The target is a Pop8-like domain-containing protein from Metschnikowia, annotated as a subunit of ribonucleases P and MRP. The site is mostly beta strand: the stretches L59 to Q62 and V118 to R126, together with R8, E69 to V71, D111, L113 and nearby loops. All structures and outcomes here come from model predictions, not from experiments.

Target sequence: MSGWHYLRIKITPDPILEQNNRPLYNNIDVDLLTWRSMLTHALGQLYGLLGEASHFDVLVKQTQKPAVEAVVRIQEADVHRFCTSLLNYSCCLSDYLGQEYPVSAYARVVDRLPFLGVVVDETLVRV

Starting design, a 74-residue minibinder: DELNFAPYLERGDVEGLIEYLEDYARNNPNARLFEGEPEPADDDDEVYYRYIFFERDGDEPTYYGFPFRVRKAQ

The predicted pose of the binder on its target:
């Protein structure tokens, strides 16, 4: 049966950013829409319009700055294409975060999540 | 310094749980809290929240998912 894969992904900027401007590095906050844009671009760079049409969801992003990680879900049929796209992906952060970030960055899948969730009644927690 | 969110779950204290996990991650470089965009519930006075928390225990991270529905304050 087809299923979802859950991947933790990290953006790593060129080390020169932290080296030359640590406060700016510490203020990085990649929001959910930006994650969507970066990952769509990565798919498109390698696979064109077919890649851009891949179905994935950016579920959550890191809460504390520097917020450079996110968890995505992707269907099993698209996982190989998705992961291969990231291995070849780099970007300039100024395209996403503003002109004060004129550095390159790359993305990596840093983990595949097992479903070891805490059992919480997902229907309702009433206060 | 051990992770212990059971008391928050037992009393249904979602806000307290998230504050605890944020503080835990702030003080523990091997832990991270992730937050998604809240989605409207089927009922207008409820908000569905999605969180993932991870902590690295040795070489392997452990992930916890918290798919709450949270009632809006009146």
């Amino acid at each position: 049966m087809s299923g979802w894969h859950y991947l933790r992904i990290k953006i790593t900027p060129d080390p020169i950013l932290e080296q030359n401007n640590r406060p700016l590095y510490n203020n990085i906050d990649v929001d959910l829409l930006t994650w969507r844009s970066m990952l769509t671009h990565a798919l498109g760079q390698l696979y064109g319009l077919l890649g851009e049409a891949s179905h994935f969801d950016v579920l959550v992003k890191q809460t504390q700055k520097p917020a450079v990680e996110a968890v995505v879900r992707i269907q099993e049929a698209d996982v190989h294409r998705f992961c291969t796209s990231l291995l070849n992906y780099s970007c300039c952060l100024s395209d996403y975060l503003g002109q004060e970030y004129p550095v390159s960055a790359y993305a990596r899948v840093v983990d595949r999540l097992p479903f070891l969730g805490v059992v919480v009644d997902e229907t309702l927690v009433r206060v | 310094d051990e992770l212990n969110f059971a008391p928050y779950l037992e009393r249904g204290d979602v806000e307290g749980l998230i504050e605890y996990l944020e503080d835990y991650a702030r003080n523990n470089p091997n832990a991270r809290l992730f937050e998604g965009e809240p989605e409207p519930a089927d009922d207008d006075d409820e908000v569905y929240y999605r969180y993932i928390f991870f902590e690295r225990d040795g070489d392997e991270p452990t992930y916890y998912g918290f798919p709450f529905r949270v009632r809006k304050a009146q």

Each candidate is made from the best design so far, called the parent, and compared with it. Swaps always refer to binder residues.

What does G65->D + P67->T do? Both sit in the binder's third strand, where G65 grazes target V118 and V120, and P67 grazes target E122.

Result: The candidate is a better predicted binder and becomes the parent. D65 packs on target L116 and forms backbone hydrogen bonds with V118 and V120, while T67 does so with V120 and E122. Binder Y63 and R69 extend the pairing on either side. Glycine is flexible and proline lacks an amide hydrogen, so replacing them probably makes a more regular strand edge.

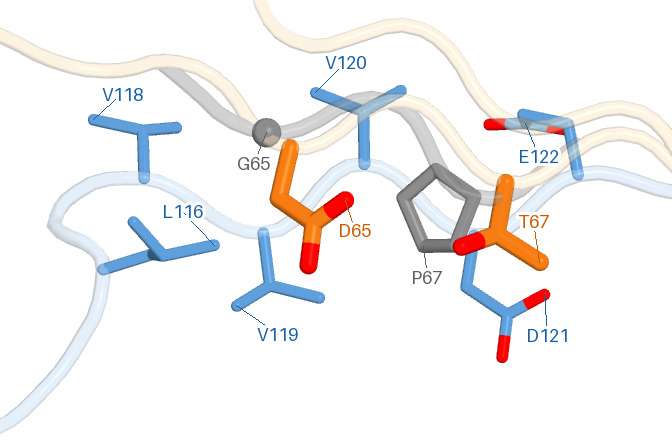
G65->D + P67->T beside target L116 and V118 to E122, with old side chains gray, new ones orange and target residues blue. Here and below, any dashes link polar atoms that lie close in one sampled model; only those that persist from model to model count as bonds in the text.

How does I52->Q + D65->W fare? I52, in the second strand, packs on target V60, V71 and L116, and D65 rests on L116 while pairing with the target strand.

Result: Predicted affinity drops sharply. Q52 scarcely reaches the target valines, while W65 keeps its backbone bonds and lies against target L59, V60 and V71. A polar group in this greasy patch, crowding by tryptophan, or both could be responsible.

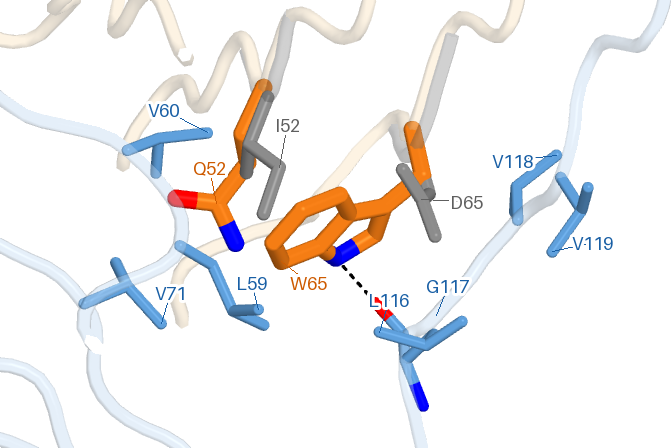
I52->Q + D65->W with target L59, V60, V71 and L116 to V119.

What about F54->V + F68->L? F54, in the second strand, packs on target R8, and F68, in the third, on target L124.

Result: The pair is computed to be favorable, making this the new parent. Both smaller side chains touch the target only lightly, but binder F5 and L9 now pack on target V120 and E122, and binder Y49 hydrogen-bonds to target R126. Removing bulk may let the surrounding surface settle closer.

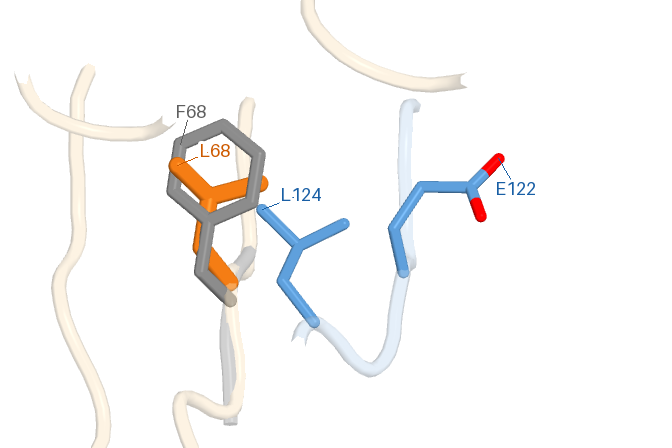
F68->L near target E122 and L124.

What follows from Y63->A + T67->I? Y63 hydrogen-bonds to target R8 and D111, packs on D111, L113 and L116, and pairs with the G117 and V118 backbone. T67 pairs with target V120 and E122.

Result: The score is essentially unchanged, and the parent stays. A63 retains only packing on target L113, which binder V54 also reaches, and I67 keeps the bond to V120. Tyrosine's many contacts seem less necessary than they look, unless isoleucine offsets their loss.

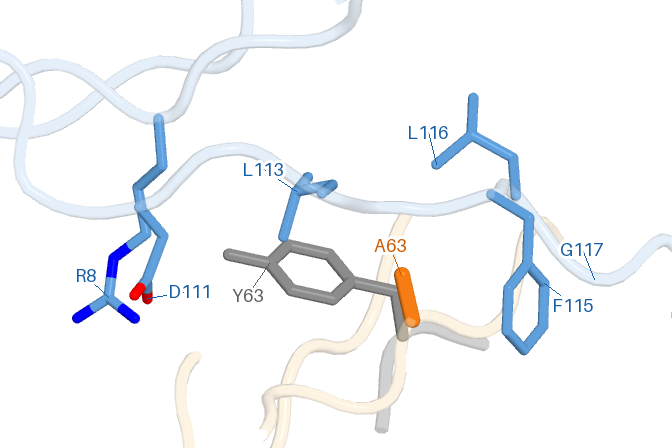
Y63->A among target R8, D111, L113 and L116.

What is the effect of E35->V + A73->L? E35, in the first strand, has a salt bridge and backbone pairing with target K61 and packs on T63. A73, in the tail, bonds to the backbone of target R126.

Result: The candidate is less likely to bind, by the model. V35 preserves the pairing and packing but cannot form the salt bridge, and L73 loses the backbone bond. Either polar loss could matter.

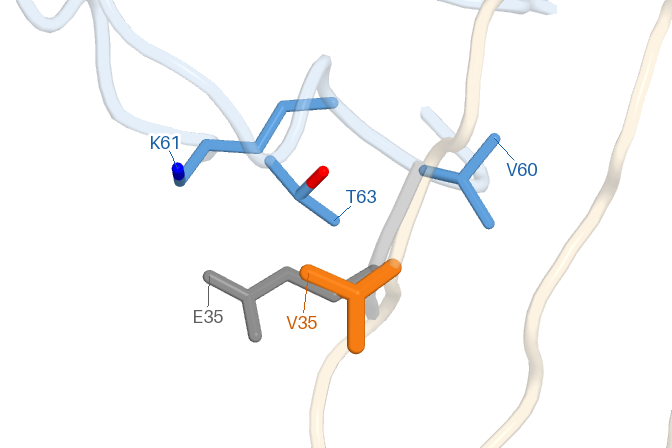
E35->V beside target V60, K61 and T63.

How does Y63->P + D65->R compare? Y63 spans target R8, D111 and L113 to V118, and D65 lies on target L116 while pairing with V118 and V120.

Result: It is inferior by the score. R65 keeps the aspartate's contacts. P63 packs on target L113, L116 and G117 but loses the bonds to R8, D111 and G117. Since the candidate with A63 holds level without those bonds, proline's rigidity or the charge reversal at 65 is a likelier cause.

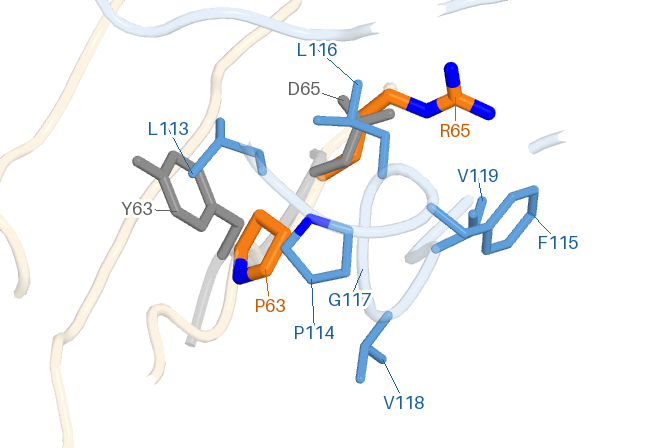
Y63->P + D65->R along target L113 to V119.

What happens with E37->R + F66->Y? E37, in a loop, brushes target L32, and F66, in the third strand, packs on target V120.

Result: The candidate is a much poorer predicted binder. Both residues keep their contacts, and binder R69 even gains a salt bridge to target D121, so contacts do not explain the fall. Burying tyrosine's hydroxyl in nonpolar surroundings is one possibility.

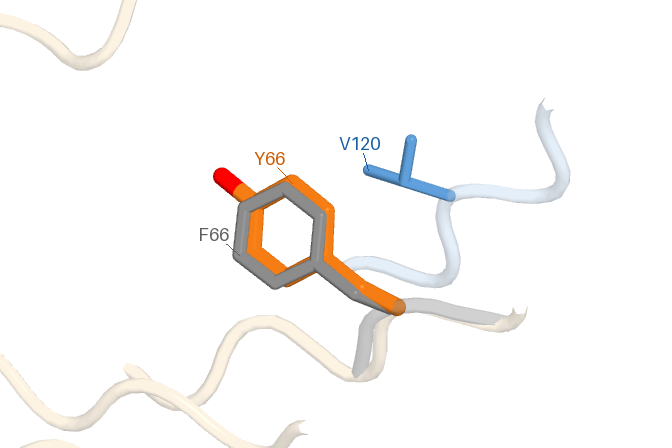
F66->Y against target V120.

Where does L33->N + E35->W lead? In the first strand, L33 packs on target T63 and hydrogen-bonds to it through the backbone, while E35 forms its salt bridge with target K61.

Result: The swaps are expected to reduce affinity greatly. The backbone bonds survive, but the packing at 33 and the salt bridge disappear, and the binder shifts. Its F5 and L9 lose their target contacts, suggesting that trouble on this strand spreads across the interface.

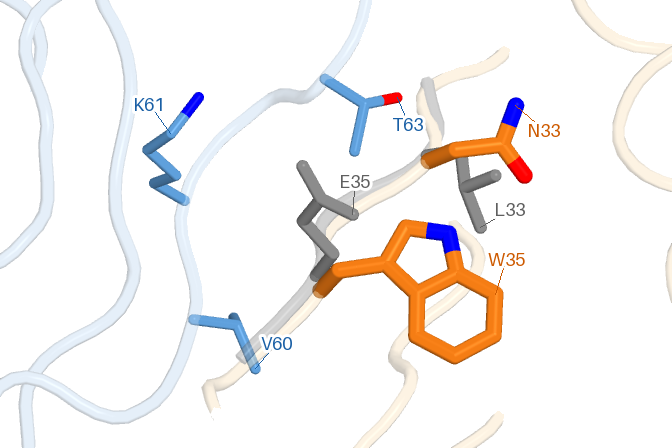
L33->N + E35->W with target V60, K61 and T63.

What does Y64->H + L68->K bring? In the third strand, Y64 packs on target V118, and L68 lightly touches target E122 and L124.

Result: The model finds this candidate less likely to bind. Neither new residue holds a steady target contact, and the binder moves. Polar side chains probably make poor cover for the target's valine and leucine.

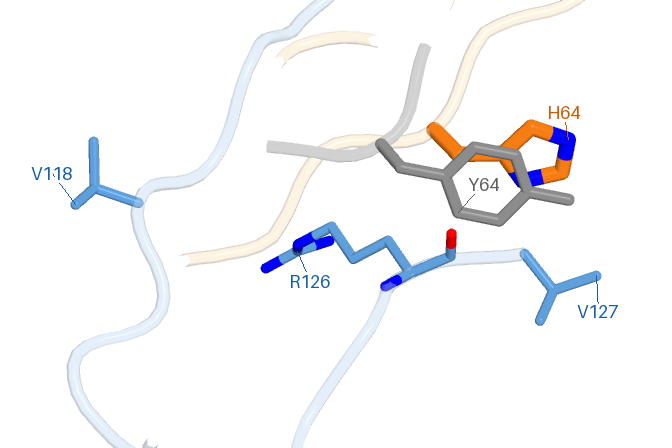
Y64->H with target V118, R126 and V127.

How about R32->Y + R69->Y? R32, in the first strand, forms a salt bridge with target E69 but lies near the like charge of target R8. Binder R69 pairs with the backbone of target E122 and L124.

Result: The change is computed to be strongly unfavorable. Y32 merely skims target Q62. Y69 packs on target T123 and keeps the L124 bond but loses that to E122. Weaker strand pairing may contribute, as may removing positive charge near acidic target residues.

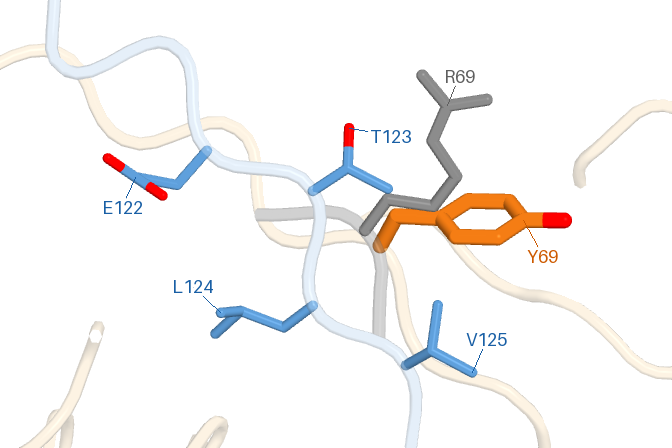
R69->Y along target E122 to V125.

What comes of G12->S + Y64->R? G12, in a loop between helices, grazes target L124 and V125, and Y64 covers target V118.

Result: By the score, the candidate is far inferior. S12 still grazes V125, but R64 has no lasting target contact. As with histidine, V118 loses its aromatic partner, though serine could also strain a turn suited to glycine.

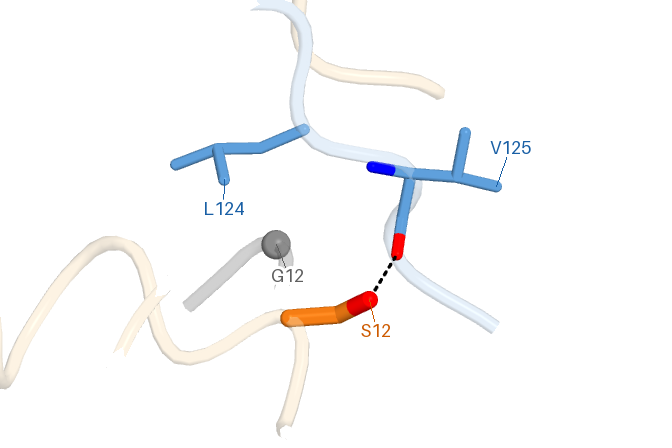
G12->S near target L124 and V125.

What does G36->S + Y49->F change? G36, in a loop, sits lightly against target L32, L59 and V60. Y49, in the second strand, hydrogen-bonds to target R126.

Result: This is a poorer predicted binder. S36 has the same faint contacts, while F49, lacking a hydroxyl, loses the hydrogen bond. That loss or reduced loop flexibility may account for it.

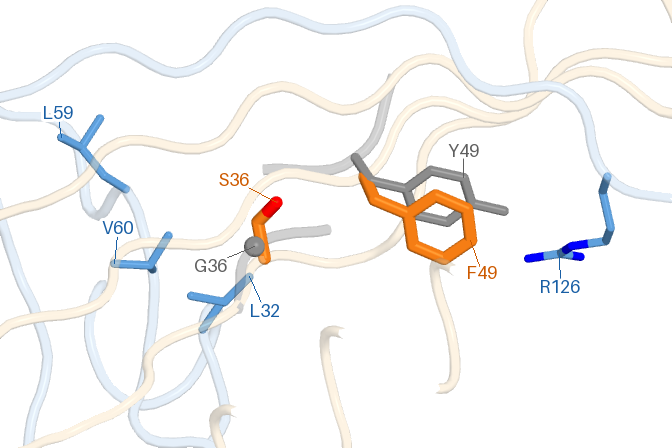
G36->S + Y49->F with target L32, L59, V60 and R126.

How does R32->Y + T67->V turn out? R32 has its salt bridge to target E69, and T67 pairs with target V120 and E122.

Result: Affinity is expected to fall. Y32 again gives up the salt bridge, and V67 loses the backbone bonds. Valine normally suits strands and the candidate with I67 holds level, so suspicion leans toward Y32, though it is never tested alone.

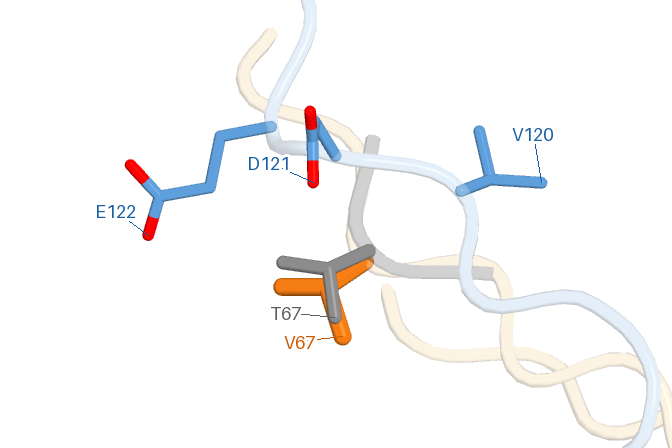
T67->V beside target V120, D121 and E122.

What about R32->A + R71->F? R32 sits between target E69 and R8, and binder R71, in the third strand, pairs with target L124 and R126.

Result: Predicted binding stays about level, so the parent is kept. F71 preserves the backbone bonds and adds packing on target T123. A32 sheds both the salt bridge and the repulsion from R8, which may cancel. Losing that bridge therefore seems insufficient to explain the Y32 candidates.

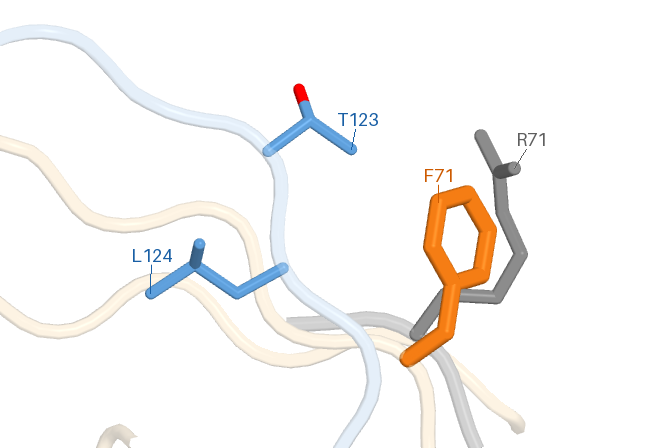
R71->F next to target T123 and L124.

What is the outcome of Y64->L + F66->Y? These third-strand residues pack on target V118 and V120, respectively.

Result: The candidate is far less likely to bind, by the model. Y66 stays on V120, but L64 loses V118, so being nonpolar appears insufficient at 64. Both candidates containing Y66 fall steeply, adding to the suspicion about its hydroxyl.

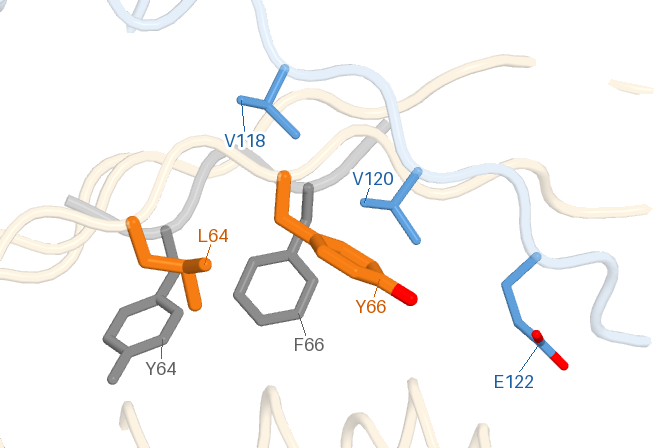
Y64->L + F66->Y facing target V118, V120 and E122.

How does F66->L + K72->H do? F66 rests on target V120, and K72, ending the third strand, just reaches target R126.

Result: The pair is computed to be unfavorable. L66 still packs on V120 and H72 now packs on R126, but binder Y49 loses its hydrogen bond to that arginine. Leucine may fill the space less well than phenylalanine, or histidine may disturb R126.

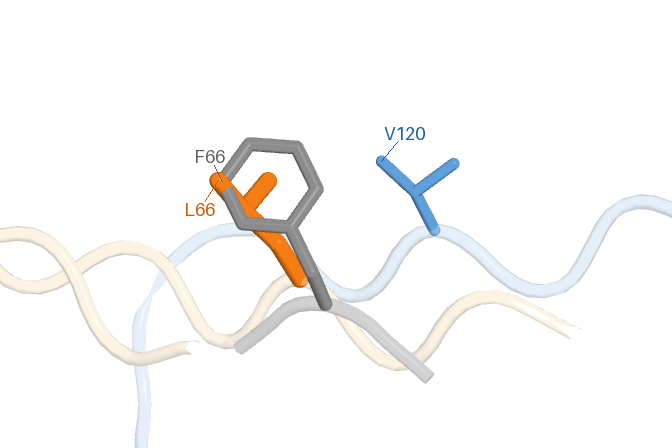
F66->L against target V120.

What does L9->E + Y63->N produce? L9, in the first helix, packs on target E122, and Y63 makes its network around target R8, D111 and L116.

Result: A large loss of affinity is predicted. E9 has no stable target contact, N63 only skims target L113 to L116, and binder Y64 leaves target V118. Given the level outcome with A63, repulsion between E9 and target E122 is a plausible cause, although asparagine is also a poor strand former.

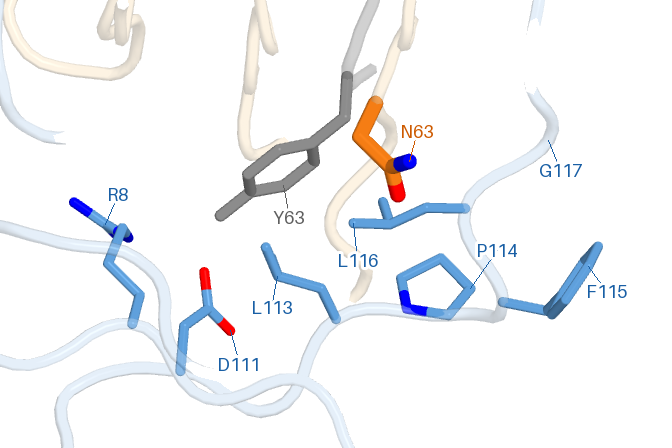
Y63->N with target R8, D111 and L113 to G117.

What happens with E35->F + G36->F? E35 engages target K61 and T63, and G36 lies close to target L32, L59 and V60.

Result: The candidate is a far poorer predicted binder, and the model cannot place it with confidence. There are no reliable contacts to read, but adjacent rings may crowd this turn while also removing the salt bridge.

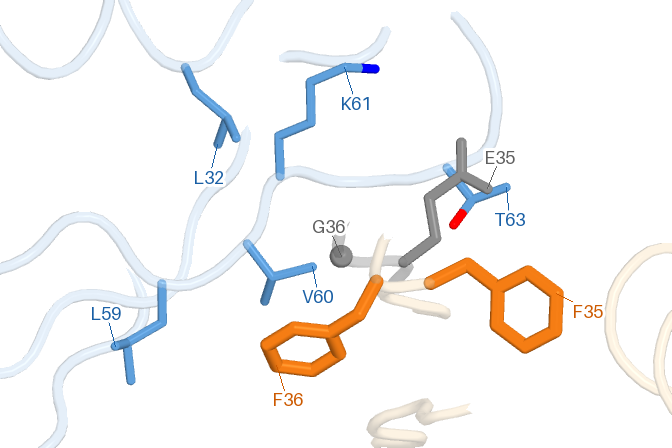
E35->F + G36->F near target L32, L59, V60, K61 and T63.

The best design overall carries G65->D + P67->T and F54->V + F68->L. It is far superior to the start by the score, and its predicted interface is confident.

Final sequence: DELNFAPYLERGDVEGLIEYLEDYARNNPNARLFEGEPEPADDDDEVYYRYIFVERDGDEPTYYDFTLRVRKAQ

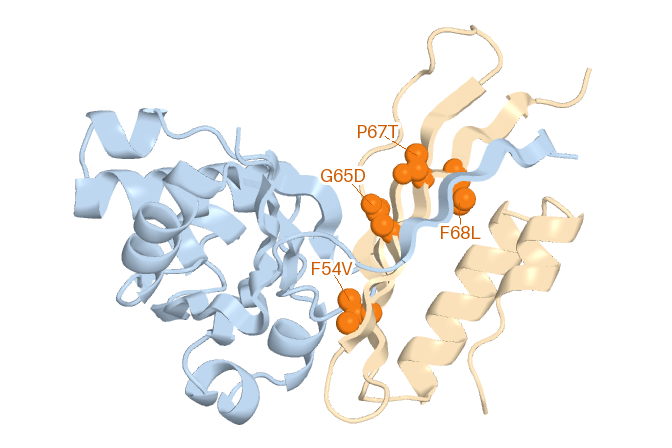
The final complex, with the target pale blue, the binder pale orange and side chains that differ from the start as orange spheres.

The predictions favor a binder that pairs backbone to backbone with two target strands. Binder positions 63 to 73 run along target G117 to R126, apparently best without glycine at 65 or proline at 67. Binder L33 and E35 pair with target T63 and K61, with an acid preferred at 35. Between them, binder F34, never swapped, packs broadly around target V60 and V71, which binder I52 also covers.

Because swaps come in pairs, individual preferences remain inferences. The model favors tyrosine at 64 over target V118, phenylalanine at 66 over V120, leucine at 9, a hydrogen-bonding tyrosine at 49, and modest nonpolar side chains at 54 and 68. Positions 32, 63 and 71 show some tolerance. The predictions argue against polar replacements at 52 and 68, an acid facing target E122, tyrosine at 32 or 66, and bulky rings at 35 and 36.